A methionine on a helix of the hemerythrin-like domain-containing protein from Jannaschia lies amid the site studied here, with leucines, glycines and polar residues around it. The binder is a nanobody of 125 residues. All structures and binding effects below are model predictions, and none is an experimental finding.

Target sequence: MTDLSLDTRDSLPEALRALVGGPARPDWASHPEFGPLTQFWLERHMMFRKLLEQIRADATARADGKIAPEAYDRLLMQRGGLFLNELNGHHGIEDQVYFPKMVAAAPQVARAFELLDADHHELHEEIEGFAADANALLRRQAGAAALEARMDKMARFLDRHLTDEEDVVVPVILRVGERHLG

Starting nanobody: QVQLVESGGGSVQAGGSLRLSCAASGRSVSDLDMAWFRQAPGKERENVAVINGIFGLTYYAESVKGRFTISRDNAKNTVYLQMNSLKPEDTAVYYCAADDDFGLGYNDPSYYDYWGQGTQVTVSS

Folding the sequences together gives this model.
Amino acid sequence: MTDLSLDTRDSLPEALRALVGGPARPDWASHPEFGPLTQFWLERHMMFRKLLEQIRADATARADGKIAPEAYDRLLMQRGGLFLNELNGHHGIEDQVYFPKMVAAAPQVARAFELLDADHHELHEEIEGFAADANALLRRQAGAAALEARMDKMARFLDRHLTDEEDVVVPVILRVGERHLG
Amino acid sequence: QVQLVESGGGSVQAGGSLRLSCAASGRSVSDLDMAWFRQAPGKERENVAVINGIFGLTYYAESVKGRFTISRDNAKNTVYLQMNSLKPEDTAVYYCAADDDFGLGYNDPSYYDYWGQGTQVTVSS
């Protein structure tokens, strides 16, 4: 359990990578089954990374005194709100729709999806922590330092999870074919 | 599509408390950006509080921070404004507002497509 958590995991476990198989990242885009679903998935993941990076940059600028408190409140409400809602919705669609379809189409890889499901649980806890820390700052009950530390942890967790999810999900999509996933 | 009905307004003496309710229909309040605005006689409508998104990020106008709390009850599909330590300056018609474009709603009334009819709050000295 601890070896597989986002706190301690530094790569997709080799046993799970071998279980999934399939082409490596440099070969994804040229694969005959690479299509709009795979491209959308990868683009959504890039969007989450970029939005979180912007949110982190805003927090650092606030801590450095480069953004006025009320101007920062606007950025945090709008960009933070967008990040939390879109990430939660993205994981919801994965959990309710796509991961079950992939496991049904390729039952042999179910253990890899169990890891991704556990990651979503850990990330949900971090999302809740983000919201609490953001609200404390917006209510002037805390300074920016707690939110900065939250953002740094969330960036590590998100990057680890999204990278490993891509390394599981994309090879599975390429194997089963996008038309079979909807 | 979204309908909003405010209730809970009334008269109270300075230092008192009131809780306003905004019952929503048509959409879940957890899927909306929700806000309270108020308008005093002879003044422009101003933001009081905002609650955005599924996780409930909140914003308060500086004049009400520490005294007012926005919250929601997803089971009742209702947003609340708890108003404590009321002052005569809080006298206004209070409006509930909603928008269905996540993360865009903030303290500008032009971001909100749906509005209630308003409820009067009167604070006497």

Residues are numbered sequentially along each chain, without an antibody numbering scheme. The nanobody's CDR2 loop covers that methionine, M77, and reaches the target's L84, N85 and N135, while CDR3 meets the target's R74, M77, Q78 and N85. Each round changes the parent sequence, meaning the best nanobody so far.

Once N52D is made, binding is expected to fall sharply relative to the parent sequence. In CDR2, N52 rests against the target's M77, and the variant cannot be placed reliably on the target. Aspartate is about the size of asparagine, so the likely cost is a negative charge buried beside a nonpolar side chain.

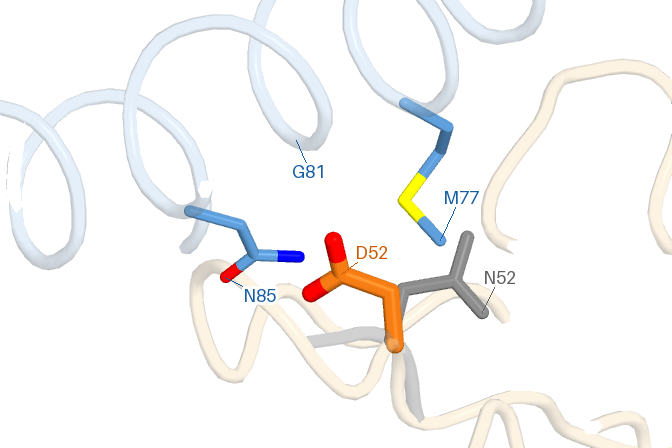
N52D overlaid on the parent's pose near target M77, G81 and N85, with the old side chain gray, the new one orange and the target's residues blue. These views use one predicted model apiece and draw its polar contacts as dashes; a bond that most other predictions lack is treated as absent in the text.

I54E/L57P/Y106H/Y111R versus the parent sequence: predicted to be much weaker. The backbone of I54 hydrogen-bonds to target N85, L57 lies among target M77, G80, L84 and A131, Y106 covers target R74 and M77, and Y111 only grazes target Q78. No dependable complex emerges. Proline could distort CDR2, but the four changes cannot be judged separately.

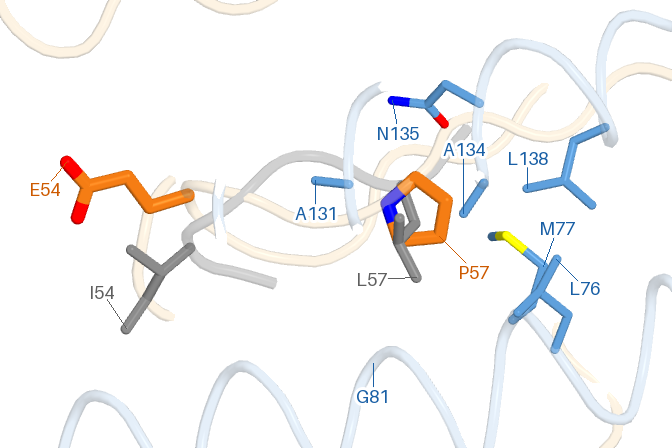
L57P and I54E overlaid on the parent's pose, with target M77, G81, A131 and N135.

Following Y106F, the target is predicted to be bound better than by the parent sequence. This CDR3 ring keeps its contacts with target R74 and M77 and adds Q78, while framework E62 comes against target E70. Only a hydroxyl is removed, which suggests that a purely nonpolar ring sits more comfortably against the methionine and the hydrocarbon parts of its neighbors. Y106F is carried forward.

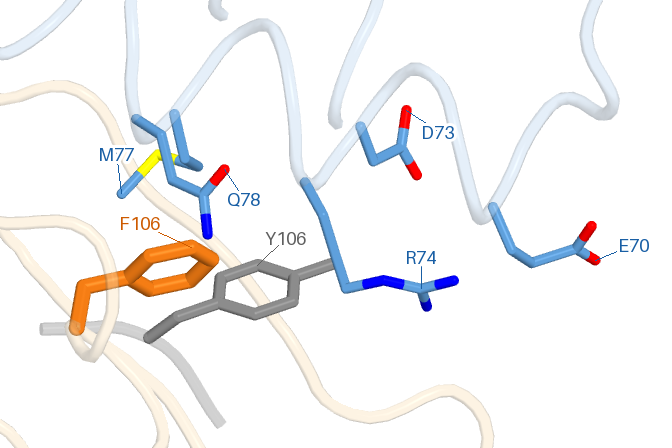
Y106F beside target R74, M77 and Q78.

The F55N/Y59M variant is set against the parent sequence, and its modelled binding is far inferior. F55 spreads over a target patch that includes L84, N88, I127 and A131, and Y59 lies along target D73, R74 and M77. With both CDR2 rings gone, the model finds no convincing arrangement. Lost nonpolar contact is a plausible cause, at either position or both.

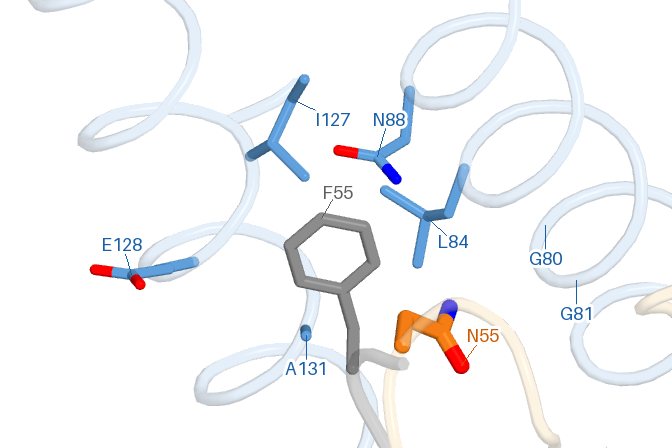
F55N overlaid on the parent's pose, with target L84, N88, I127 and A131.

N52G/G56R: a much worse binder, by prediction. In this parent, N52 only brushes target M77, G81 and N85, and the backbone of G56 hydrogen-bonds to target N135. The variant's position on the target is uncertain. Glycine permits backbone turns that arginine may not, although removing the side chain at 52 could matter too.

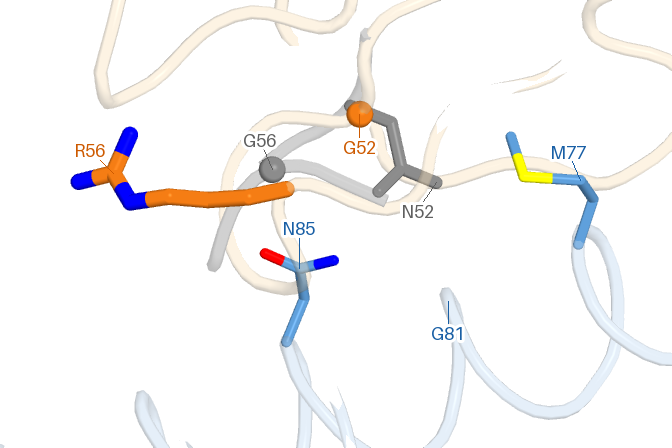
N52G and G56R overlaid on the parent's pose, with target M77, G81 and N85.

For the G53V/Y59L variant, we'd expect binding to be much weaker than the parent sequence's. G53 lies at the edge of target N85, and Y59 covers target D73, R74 and M77. There is no trustworthy structure to inspect. Branched valine may strain the loop, or leucine may be a poor substitute for a flat ring.

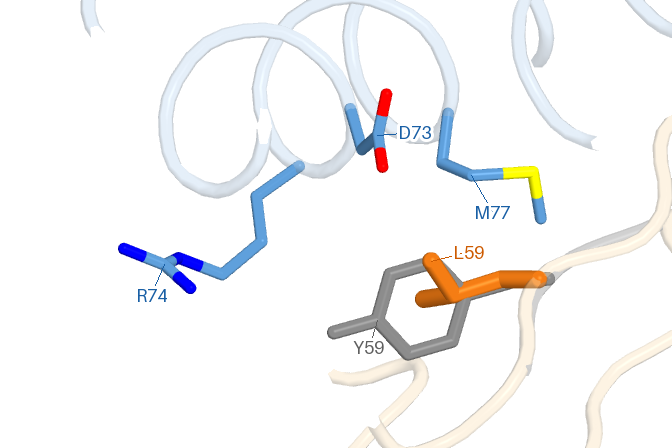
Y59L overlaid on the parent's pose, with target D73, R74 and M77.

Once G53R/L57H/L104F/F106I is introduced, binding is expected to drop steeply. Both loops are affected: L57 and F106 flank target M77, G53 is near target N85, and the backbone of L104 hydrogen-bonds to target Q78. The variant settles into no clear binding mode. Polar histidine in place of the well-surrounded L57 is one suspect among four.

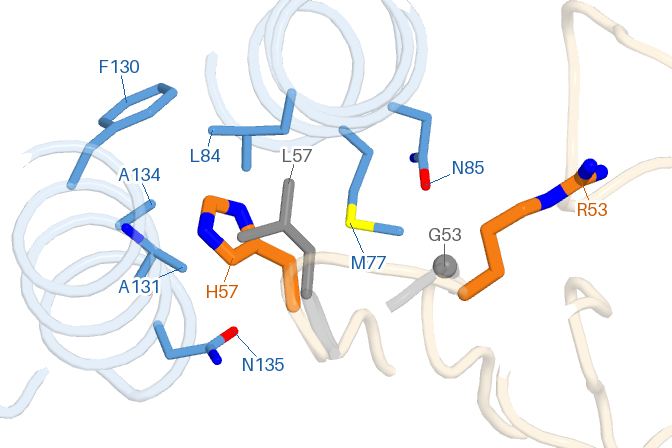
L57H and G53R overlaid on the parent's pose, with target M77, L84, N85 and A131.

T58M/N107D versus the parent sequence: predicted to be stronger. In CDR2, M58 gives up threonine's side-chain hydrogen bonds to target N135 and R139, but keeps the backbone bond to N135 and lies against that residue. In CDR3, N107 scarcely reaches target R74, whereas D107 forms a salt bridge with it. The charge pair is an attractive explanation, though neither change is tested alone. Both are carried forward.

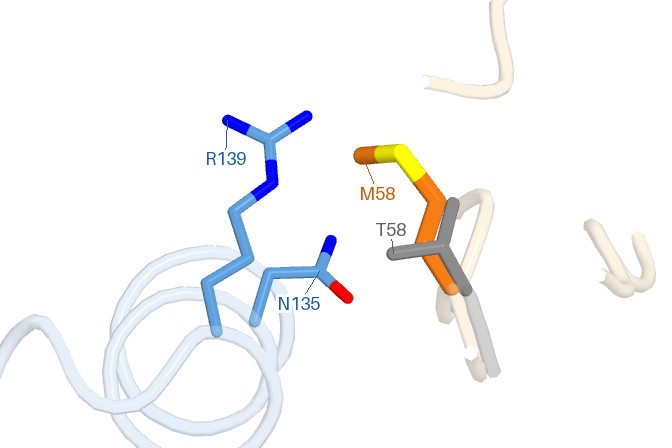
T58M beside target N135 and R139.

Following Y59H, the target is expected to be bound worse than by the parent sequence. Histidine still touches target D73 and M77. Elsewhere, N52 gains a hydrogen bond to the backbone of M77 and E62 loses an unfavorable approach to D73, but F106 loses target Q78. These mixed shifts do not settle the cause; the smaller, more polar ring may simply cover the methionine less well.

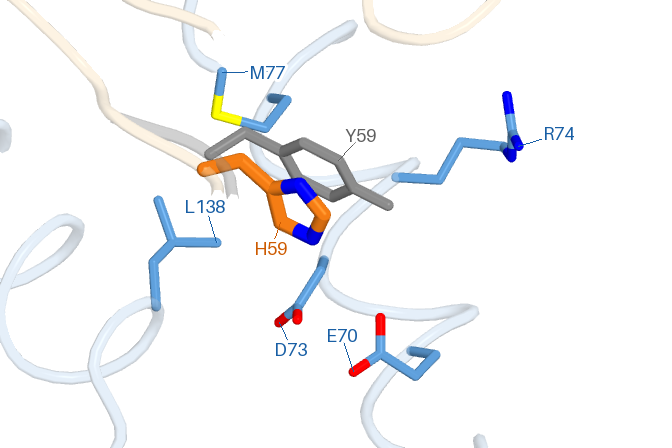
Y59H beside target D73, R74 and M77.

The Y59Q variant is compared with the parent sequence, and its computed binding is far inferior. Glutamine retains target M77 but loses D73. Histidine keeps both and suffers less, so a broad aromatic face probably suits this stretch of helix. The earlier variants containing M59 or L59 fit that reading without proving it.

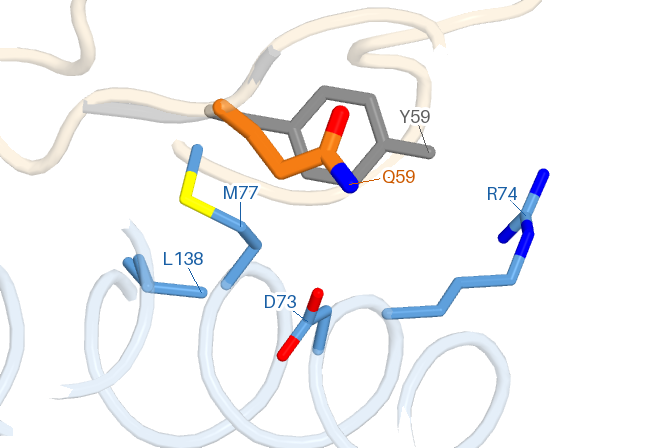
Y59Q beside target D73, R74 and M77.

F102W: essentially no change in predicted binding. The larger CDR3 ring keeps target N85 and adds G81, while the binder's V50 loses contact with target M77. The gain and loss may offset each other, and the parent sequence keeps F102.

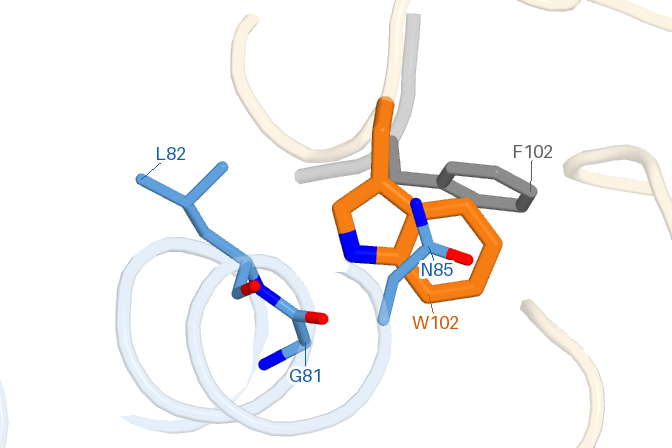
F102W beside target G81, L82 and N85.

For the G56Q/L57N variant, we'd expect binding far below the parent sequence's. These changes replace the glycine bonded to target N135 and the leucine nestled among target M77, G80, L84 and A131. The complex can no longer be modelled with assurance. An amide would find few side-chain partners in that nonpolar hollow, but losing the glycine could be equally costly.

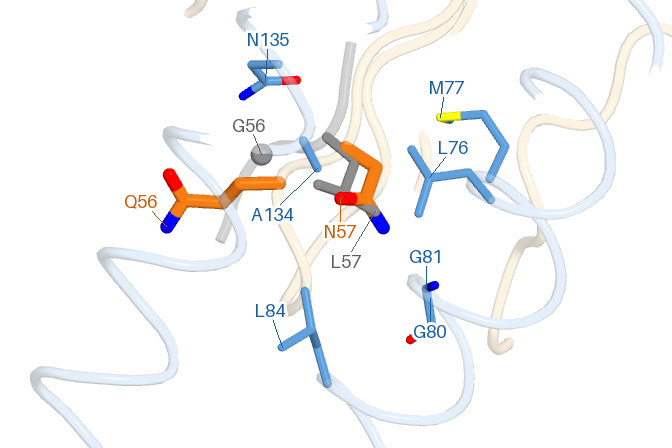
L57N and G56Q overlaid on the parent's pose, with target M77, G80, L84 and N135.

Once N52L/G53K/F55I/S110E is in place, binding is expected to increase relative to the parent sequence. L52 turns a glancing contact with target M77 into a firm one, and K53 gains a backbone hydrogen bond to target N85. I55 keeps target L84, N88 and I127, trading H124 and E128 for N85. E110, like the serine before it, makes no lasting contact.

In the framework, Y60 meets target R139 and K65 bonds to the backbone of target L138, while CDR3's F102 shifts from target N85 to G81. A closer nonpolar fit of CDR2 may explain the gain, but no single change can claim it. All four are carried forward.

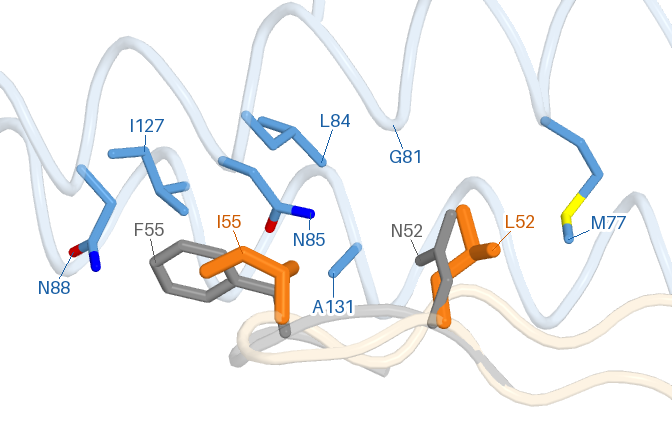
F55I and N52L beside target M77, L84, N85, N88 and I127.

L52S/L57V/M58F/L104R versus the parent sequence: predicted to be much weaker. L52 and L57 both cover target M77, while M58 and L104 lie against target N135 and Q78, respectively, each with a backbone hydrogen bond. The variant has no well-defined placement. Shortening both leucines may uncover the methionine, and R104 brings positive charge toward the region of target R74, but these remain guesses.

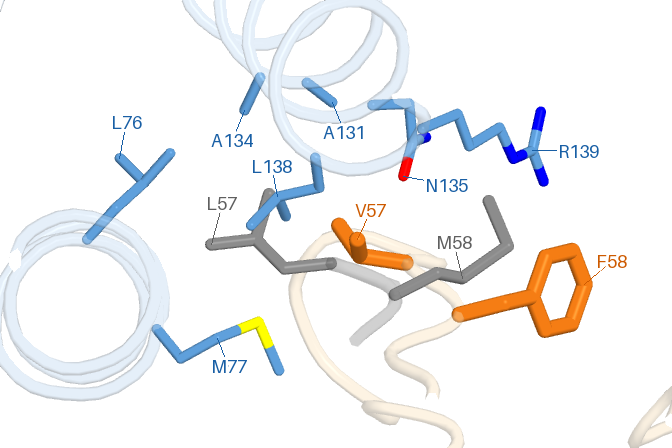
L57V and M58F beside target M77, A131, N135 and R139.

Following L52N/I55F/M58T/F106Y, the target is predicted to be bound far worse than by the parent sequence. These changes restore four starting residues while leaving K53, D107 and E110. N52 still touches target M77, F55 exchanges target N85 for H124, and T58 recovers its hydrogen bonds to target N135 and R139. Y106 loses target R74, and K65 loses its bond to target L138. The contacts hardly explain so large a drop, but the four replaced residues appear to matter as a group.

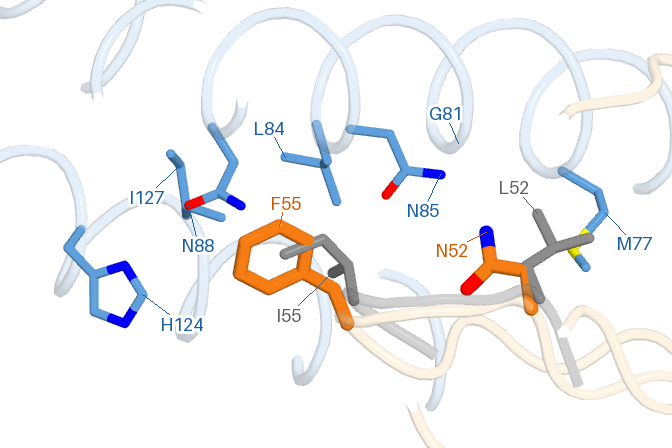
I55F and L52N beside target M77, L84, N85, N88 and H124.

The best design overall carries N52L/G53K/F55I/T58M/Y106F/N107D/S110E. It is predicted to bind far better than the starting nanobody, and its interface is modelled with confidence.

Final nanobody: QVQLVESGGGSVQAGGSLRLSCAASGRSVSDLDMAWFRQAPGKERENVAVILKIIGLMYYAESVKGRFTISRDNAKNTVYLQMNSLKPEDTAVYYCAADDDFGLGFDDPEYYDYWGQGTQVTVSS

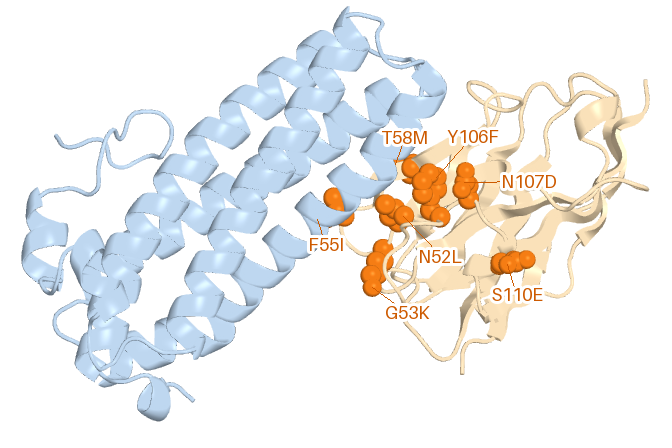
The whole final complex, with the target pale blue, the binder pale orange and side chains that differ from the start as orange spheres.

The predictions favor a binder that surrounds target M77 with nonpolar and aromatic side chains, here V50, L52, L57, Y59 and F106. The firmest evidence comes from single changes: phenylalanine is preferred to tyrosine at 106, tyrosine to histidine or glutamine at 59, and asparagine to aspartate at 52. Leucine at 52 and isoleucine at 55, the latter facing target L84 and I127, are supported only in combination. Position 102 accepts phenylalanine or tryptophan about equally.

Around this core, the favored design makes backbone hydrogen bonds from K53 to target N85, from G56 and M58 to target N135, and from L104 to target Q78. Its salt bridges pair binder D107 with target R74, binder K65 with target D73, and binder E62 with target R140. The predictions argue against a negative charge at 52 or a smaller, polar side chain at 59. They also counsel caution in replacing G56 or L57, since every variant that does so fares much worse, though always with other changes present.